Variants of a minibinder against a bacterial four-helix bundle protein

The target is a bacterial four-helix bundle protein.

Target sequence: MYSLKWHKNLSEEKWFNRSRGQQVLMIANELNRAKNHIVTGRTDSVNECYERAFELTDLTSSDPKWRGKLKELRRFREVLAMQYTAEKKDIRMNTLLYIHLIRLSAEASRLLFPAKTIPK

Starting binder sequence: MKKVIKKLKKLVDKANVNNAQEAAKAFRKTIKKSGLDPKELVRAVSAYALKHIKDPLKLDNALQVIQYALVPPEGDEDEGDSLLN

Computed backbone of the complex, before any changes:
């Protein structure tokens, strides 16, 4: 593939140099943008966000760092595709996609969903 | 460190769909000026949000600010470094 539709200045070299946590969080940014557009009823903008997320997910799936989690990345992409093709965008599904994605990275999970910082 | 965490908590408490990117910039700036460990501060504020913000929408907005602060959205990458460096 010569170039990406949305991420035209992004190369495999640049993307693969990011940590798994950085890659996951950049994909998750598009799900956060999509959530805002679902709330405001801007369906074309929601679909743009998901298309951006597909590009990054596909690029991430090509990264050797993810060989041990390709099944999980493919499952994420499959559920994202169901949300993308849905006539009505369910905000709860967007939230489930976000949580699932973050949990693919121990680094991202520790930062956003710290398990126990002060147990009581 | 407590003053910095208090300021960061205020930023995520005031988060909404309209101010997420501005709040994230302020979040990063506060951390950078502090000279403290960004990951430790982020974990502390995330733990705070998960424990104390009960409204699901407000919690989601808070996590969005934290995430944008960690890794800026595309288009903002040239303004500064990720806190994950």
């Amino acid at each position: 593939m010569y170039s990406l539709k949305w991420h035209k200045n992004l190369s495999e070299e640049k993307w693969f140099n990011r940590s798994r946590g950085q890659q996951v969080l950049m994909i998750a940014n598009e799900l956060n943008r999509a959530k805002n557009h679902i709330v405001t009823g801007r369906t074309d903008s929601v679909n743009e966000c998901y298309e951006r997320a597909f590009e990054l997910t596909d690029l991430t799936s090509s990264d050797p760092k993810w060989r041990g989690k390709l099944k999980e990345l493919r499952r994420f992409r499959e559920v994202l595709a169901m949300q993308y093709t849905a006539e009505k965008k369910d905000i709860r599904m967007n939230t489930l996609l976000y949580i699932h994605l973050i949990r693919l990275s121990a680094e991202a999970s520790r930062l956003l969903f710290p398990a126990k910082t002060i147990p009581k | 460190m407590k003053k910095v965490i208090k300021k960061l908590k205020k930023l995520v408490d005031k988060a909404n769909v309209n101010n997420a990117q501005e709040a994230a910039k302020a979040f990063r700036k506060t951390i950078k000026k502090s000279g403290l460990d960004p990951k430790e501060l982020v974990r502390a504020v995330s733990a705070y949000a998960l424990k104390h913000i009960k409204d699901p929408l407000k919690l989601d907005n808070a996590l969005q600010v934290i995430q944008y602060a960690l890794v800026p959205p595309e288009g903002d990458e040239d303004e500064g470094d990720s806190l994950l460096n």

All structures and changes in binding described here are computed predictions, not measurements.

(1) The first candidate applies R43->M, I66->L and E74->I to the template, meaning the best design so far. Binder R43 rests against target R110 and L111, I66 against target L112, and E74 bonds with target H7 and R52. Predicted affinity is essentially unchanged, and the template stays. M43 keeps arginine's partners, L66 hardly reaches target L112, and I74 meets target H7, W15, M26 and L56. The added packing may offset lost polar bonds.

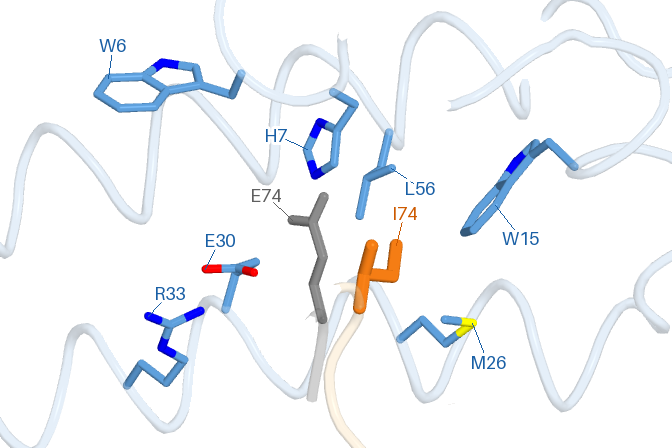
E74->I, with the old side chain gray, the new one orange, and target residues including H7, W15, M26 and L56 blue. In every panel, a dashed line is a polar contact in that particular model; some don't hold up in repeat predictions, and the text doesn't count them.

(2) A47->E, L50->V and E74->D change an alanine grazing target P114 and T117, a leucine against target F113, and the glutamate paired with target R52. The modelled interaction gets much weaker. D74 keeps the polar bonds, but V50 loses target F113. Poorer packing, or a charge beside target P114, may be responsible.

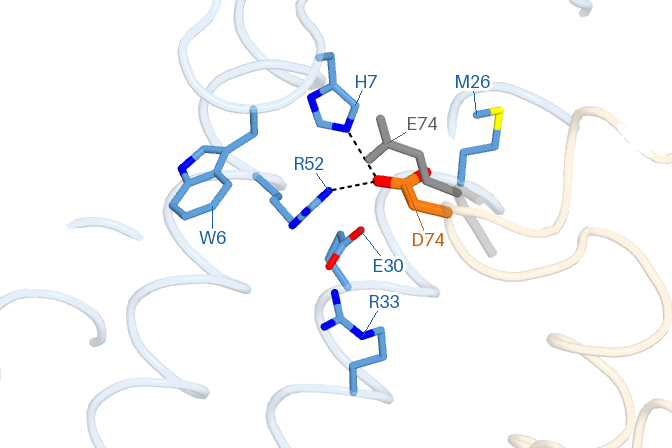
E74->D with target H7, E30, R33 and R52.

(3) K39->Q and S46->Q replace a lysine salt-bridged to target E107 and a serine hydrogen-bonded to the target's L111 backbone. Predicted affinity decreases sharply. Q46 adds a bond to the target's L112 backbone, but the salt bridge disappears and binder V42 and R43 leave target L111. The longer residue at 46 may prop the surfaces apart.

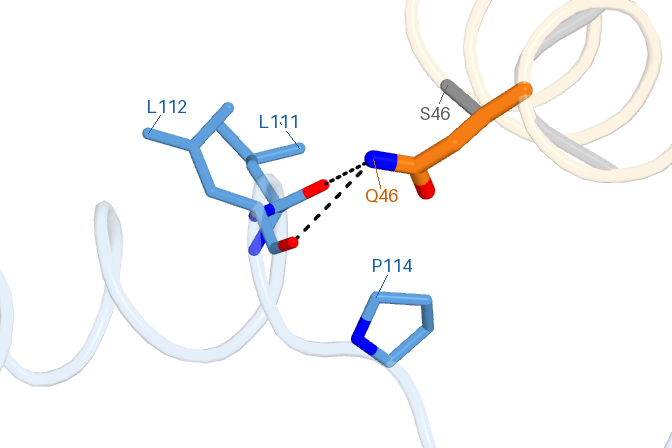
S46->Q with target L111, L112 and P114, the old binder overlaid on the new pose.

(4) This candidate pairs V42->I with E74->Y. The valine touches target L111, while the glutamate bonds with target H7 and R52 but sits near the target's like-charged E30. Predicted affinity increases, and both swaps enter the template. I42 keeps its partner, and Y74 lies against target H7 while its backbone bonds to target R33. Fuller packing or relief of repulsion could explain the gain.

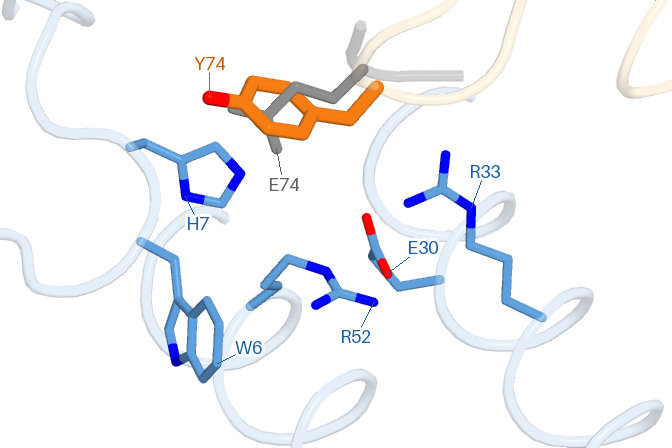
E74->Y with target H7, E30, R33 and R52.

(5) D60->S removes an aspartate lying against target K35. The modelled interaction holds about level, so the swap is not kept. Serine touches the same lysine, suggesting that the charge adds little here.

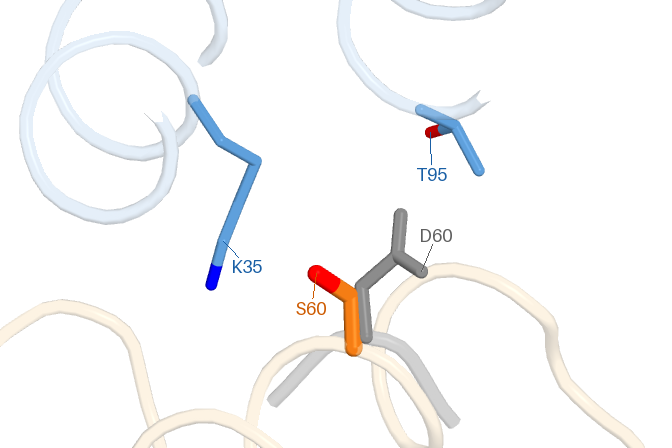
D60->S with target K35 and T95.

(6) L50->H, P72->L and Y74->E alter residues that contact, respectively, target F113, target N29, and target H7 and R33. The modelled interaction gets stronger, and this candidate becomes the template. H50 keeps target F113 and hydrogen-bonds to the target's L112 backbone, while L72 and E74 make little contact. Binder D60, N61 and Q64 gain bonds to target N32, N36 and the N29 backbone. These bonds plausibly help, though no swap is isolated.

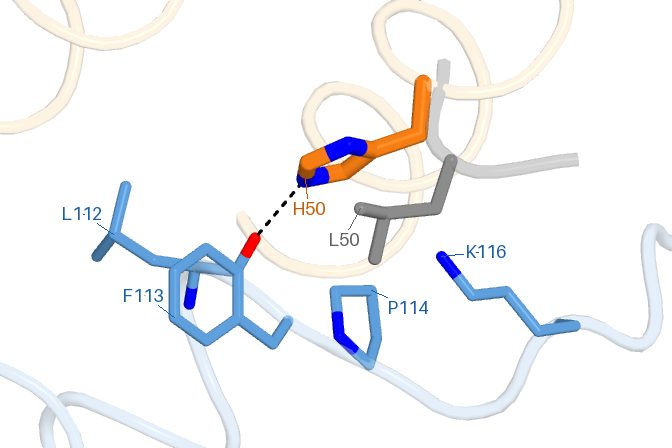
L50->H with target L112, F113 and P114.

(7) R43->I replaces the arginine resting on target R110 and L111. A large decrease in predicted affinity follows. I43 keeps both partners and adds target P114, but the binder shifts, losing the bonds just gained by its D60, N61 and Q64. Since methionine is tolerated in candidate 1, branching near the backbone is a likelier problem than lost charge.

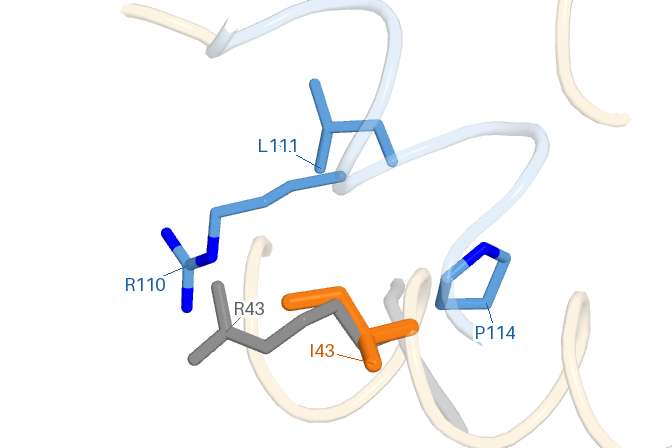
R43->I with target R110, L111 and P114.

(8) A47->S, I66->N and E74->H come together. Binder A47 touches target P114, I66 grazes target L112, and E74 has no stable partner. The modelled interaction becomes far weaker. S47 and N66 only brush the target, H74 stays free, and binder D60 and N61 lose their bonds to target N32 and N36. Polar groups may be poorly suited to the target's nonpolar proline and leucine.

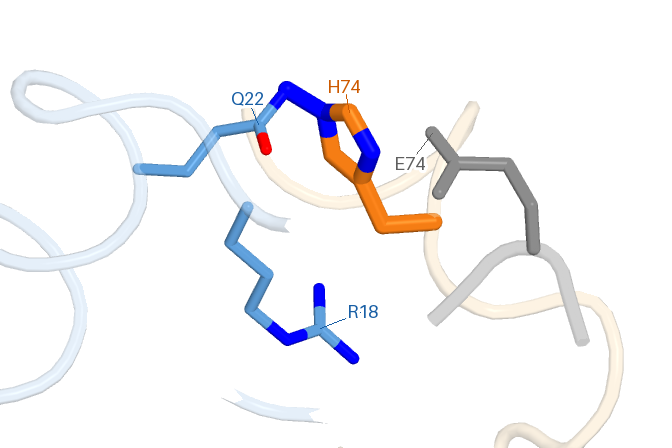
E74->H with target R18 and Q22.

(9) K51->E reverses the charge of a residue with no lasting target contact. Predicted affinity stays about the same, and the template is retained. E51 also finds no partner, which probably explains the indifference.

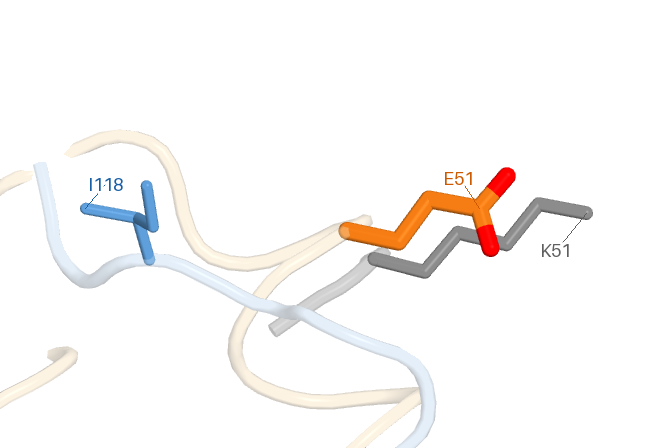
K51->E with target I118.

(10) A47->M, H50->M and V71->I change the alanine on target P114, the histidine at target L112 and F113, and the valine against target Q22, L25 and M26. Predicted affinity decreases greatly. The binder cannot be placed reliably, so no contacts are available to explain the loss.

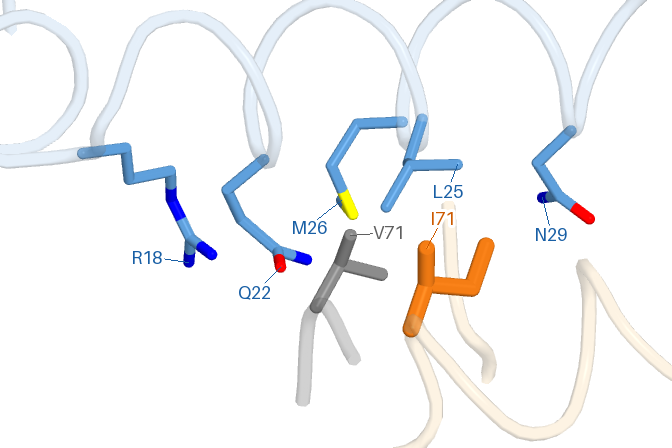
V71->I with target Q22, L25 and M26.

(11) V71->L alone enlarges the side chain facing target Q22, L25 and M26. The result is a much weaker modelled interaction. L71 loses target Q22, and farther along the helix binder D60, N61 and Q64 trade their hydrogen bonds for others to target T95 and K35. Leucine may fit this spot poorly enough to disturb the whole helix face.

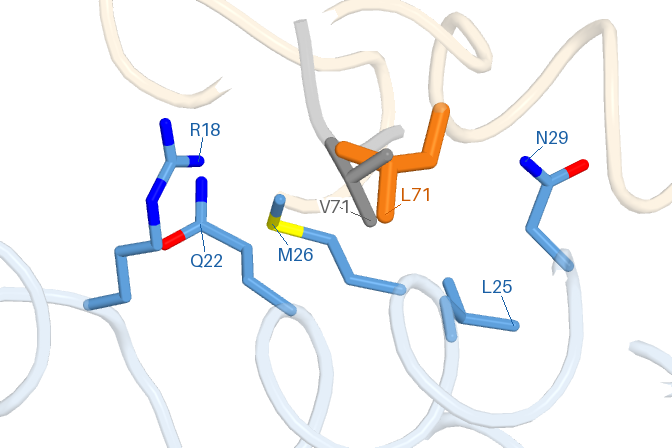
V71->L with target R18, Q22, L25, M26 and N29.

(12) A47->W and H50->A add bulk opposite target P114 and remove the ring contacting target L112 and F113. Predicted affinity decreases steeply, and no dependable bound structure emerges. Crowding at 47 and lost contacts at 50 are both possible causes.

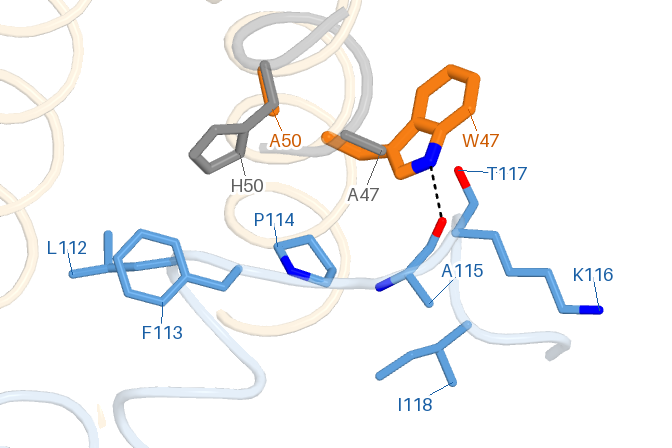
A47->W and H50->A with target L112 through I118.

(13) D60->S is tried on the present template, where the aspartate hydrogen-bonds to target N32 and touches target K35. Predicted affinity increases, and the swap is carried forward. S60 bonds to target N32 through both side chain and backbone, and binder L57 settles against target K35. The contrast with candidate 5 suggests that serine helps once this position is already within reach of the asparagine.

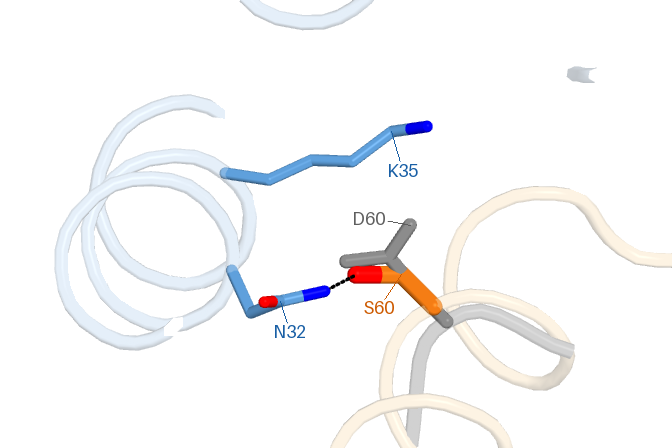
D60->S with target N32 and K35.

(14) In A47->M with Q64->A, the original alanine skims target P114 and T117, while the glutamine bonds to the target's N29 backbone and touches its N32. The modelled interaction gets far weaker. M47 presses on target P114, A64 cannot make the bond, and the binder shifts. Either the added bulk or the missing bond could displace it.

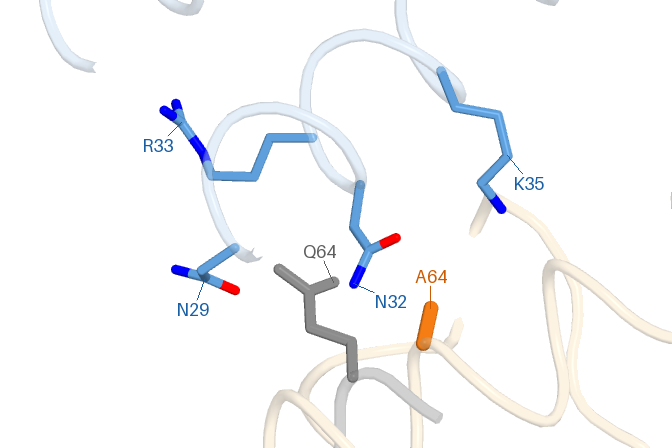
Q64->A with target N29, N32, R33 and K35.

(15) S46->A and L57->E replace the serine bonded to the target's L111 backbone and a leucine covering target K35, N36 and V39. Predicted affinity decreases by a wide margin. A46 still touches target L112 and P114 but lacks the bonding hydroxyl, and E57 has no settled contact. Both losses may contribute.

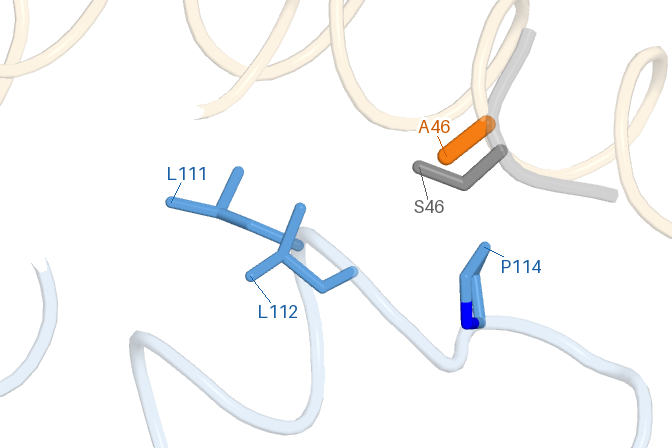
S46->A with target L111, L112 and P114.

(16) N61->T, Q64->T and V71->L alter two residues bonded to target N36 and N29, plus the valine at target R18, Q22, L25 and M26. The modelled interaction is much weaker. T61 disengages, T64 bonds to target N32 instead, and L71 keeps only target L25 and M26. Given candidate 11, leucine alone might account for this, leaving the threonines' effect uncertain.

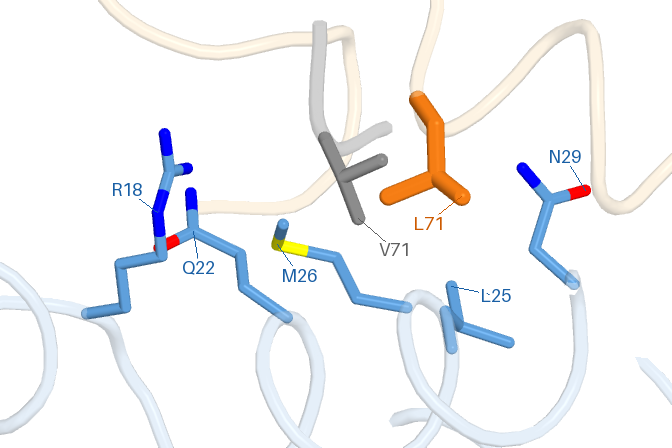
V71->L with target R18, Q22, L25 and M26.

(17) Q67->K accompanies V71->L, changing that same valine and a glutamine hydrogen-bonded to target N29, N32 and Y98. Predicted affinity decreases heavily, and the binder's placement is uncertain. Unlike glutamine, a charged lysine side chain cannot accept hydrogen bonds, but its effect cannot be separated from leucine's.

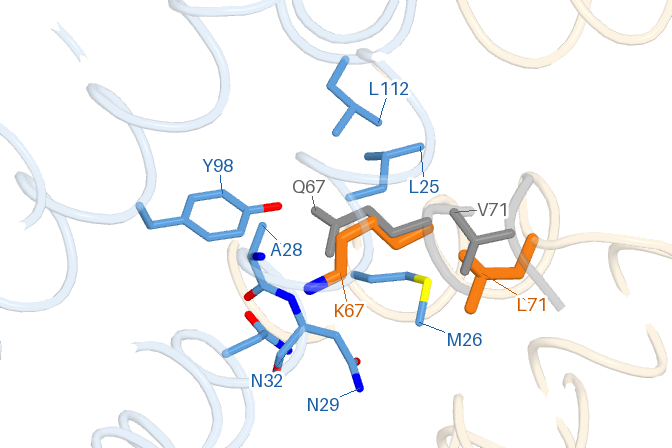
Q67->K and V71->L with target L25, M26, N29, N32 and Y98.

(18) S46->N and Q67->S enlarge the serine at the target's L111 backbone and shorten the glutamine linking target N29, N32 and Y98. The modelled interaction gets a great deal weaker, with no trustworthy arrangement to inspect. Asparagine may be too large at 46, or serine too short at 67.

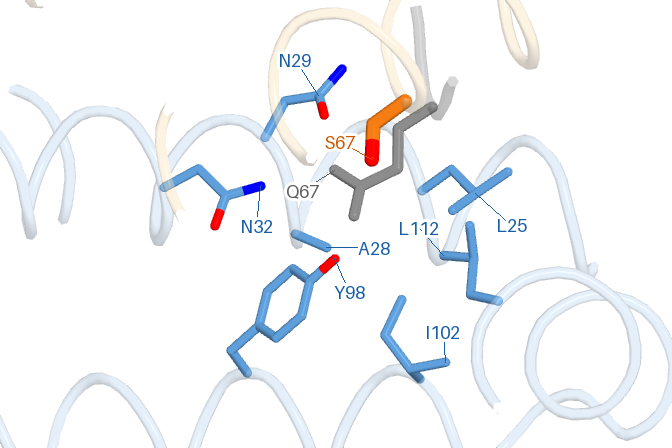
Q67->S with target N29, N32, Y98 and L112.

(19) K39->Q and L84->D replace the lysine paired with target E107 and a loop leucine against target G21 and Q22. Predicted affinity shows a large decrease. Q39 touches only target L111, D84 makes no stable contact, and the binder moves. The lost salt bridge, the lost nonpolar contact or both may be the cause.

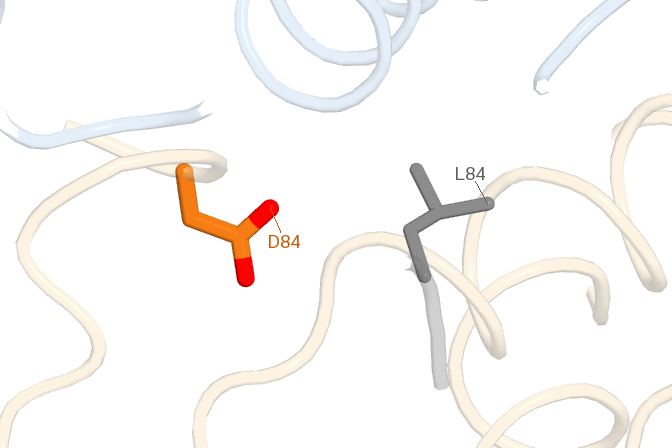
L84->D, the old binder overlaid on the new pose, with no target residue near enough to draw.

The best design overall is candidate 13, whose predicted affinity is far higher than that of the start. It carries V42->I, L50->H, D60->S and P72->L, with position 74 back at glutamate, and its interface is modelled with confidence.

Final binder sequence: MKKVIKKLKKLVDKANVNNAQEAAKAFRKTIKKSGLDPKELIRAVSAYAHKHIKDPLKLSNALQVIQYALVLPEGDEDEGDSLLN

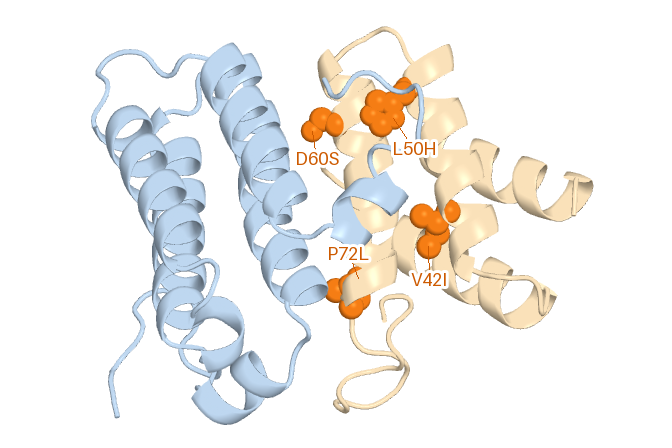
The final complex, with the target pale blue, the binder pale orange and side chains that differ from the start as orange spheres.

The predictions favor an interface carried by the binder's third and fourth helices, although most preferences are inferred from combined swaps. On the third, they favor a positive charge at 39 for target E107, and a nonpolar residue at 42 and a long unbranched one at 43 against target L111. Beside target L111 to P114, they favor a small hydrogen-bond donor at 46, alanine at 47 and histidine at 50.

On the fourth helix, neutral polar S60, N61, Q64 and Q67 suit the target's row of asparagines, N29, N32 and N36. Nonpolar contacts flank this network, from binder L57 near target V39 to binder L70 and V71 at target L25, supported by binder I66 and the loop residue L84. Binder positions 51 and 74 appear less demanding. The clearest swaps to avoid, each tested alone, are R43->I and V71->L. The predictions also disfavor combinations that enlarge 46 or 47, replace the glutamine at 64 or 67, or put polar or charged side chains at 57, 66 or 84.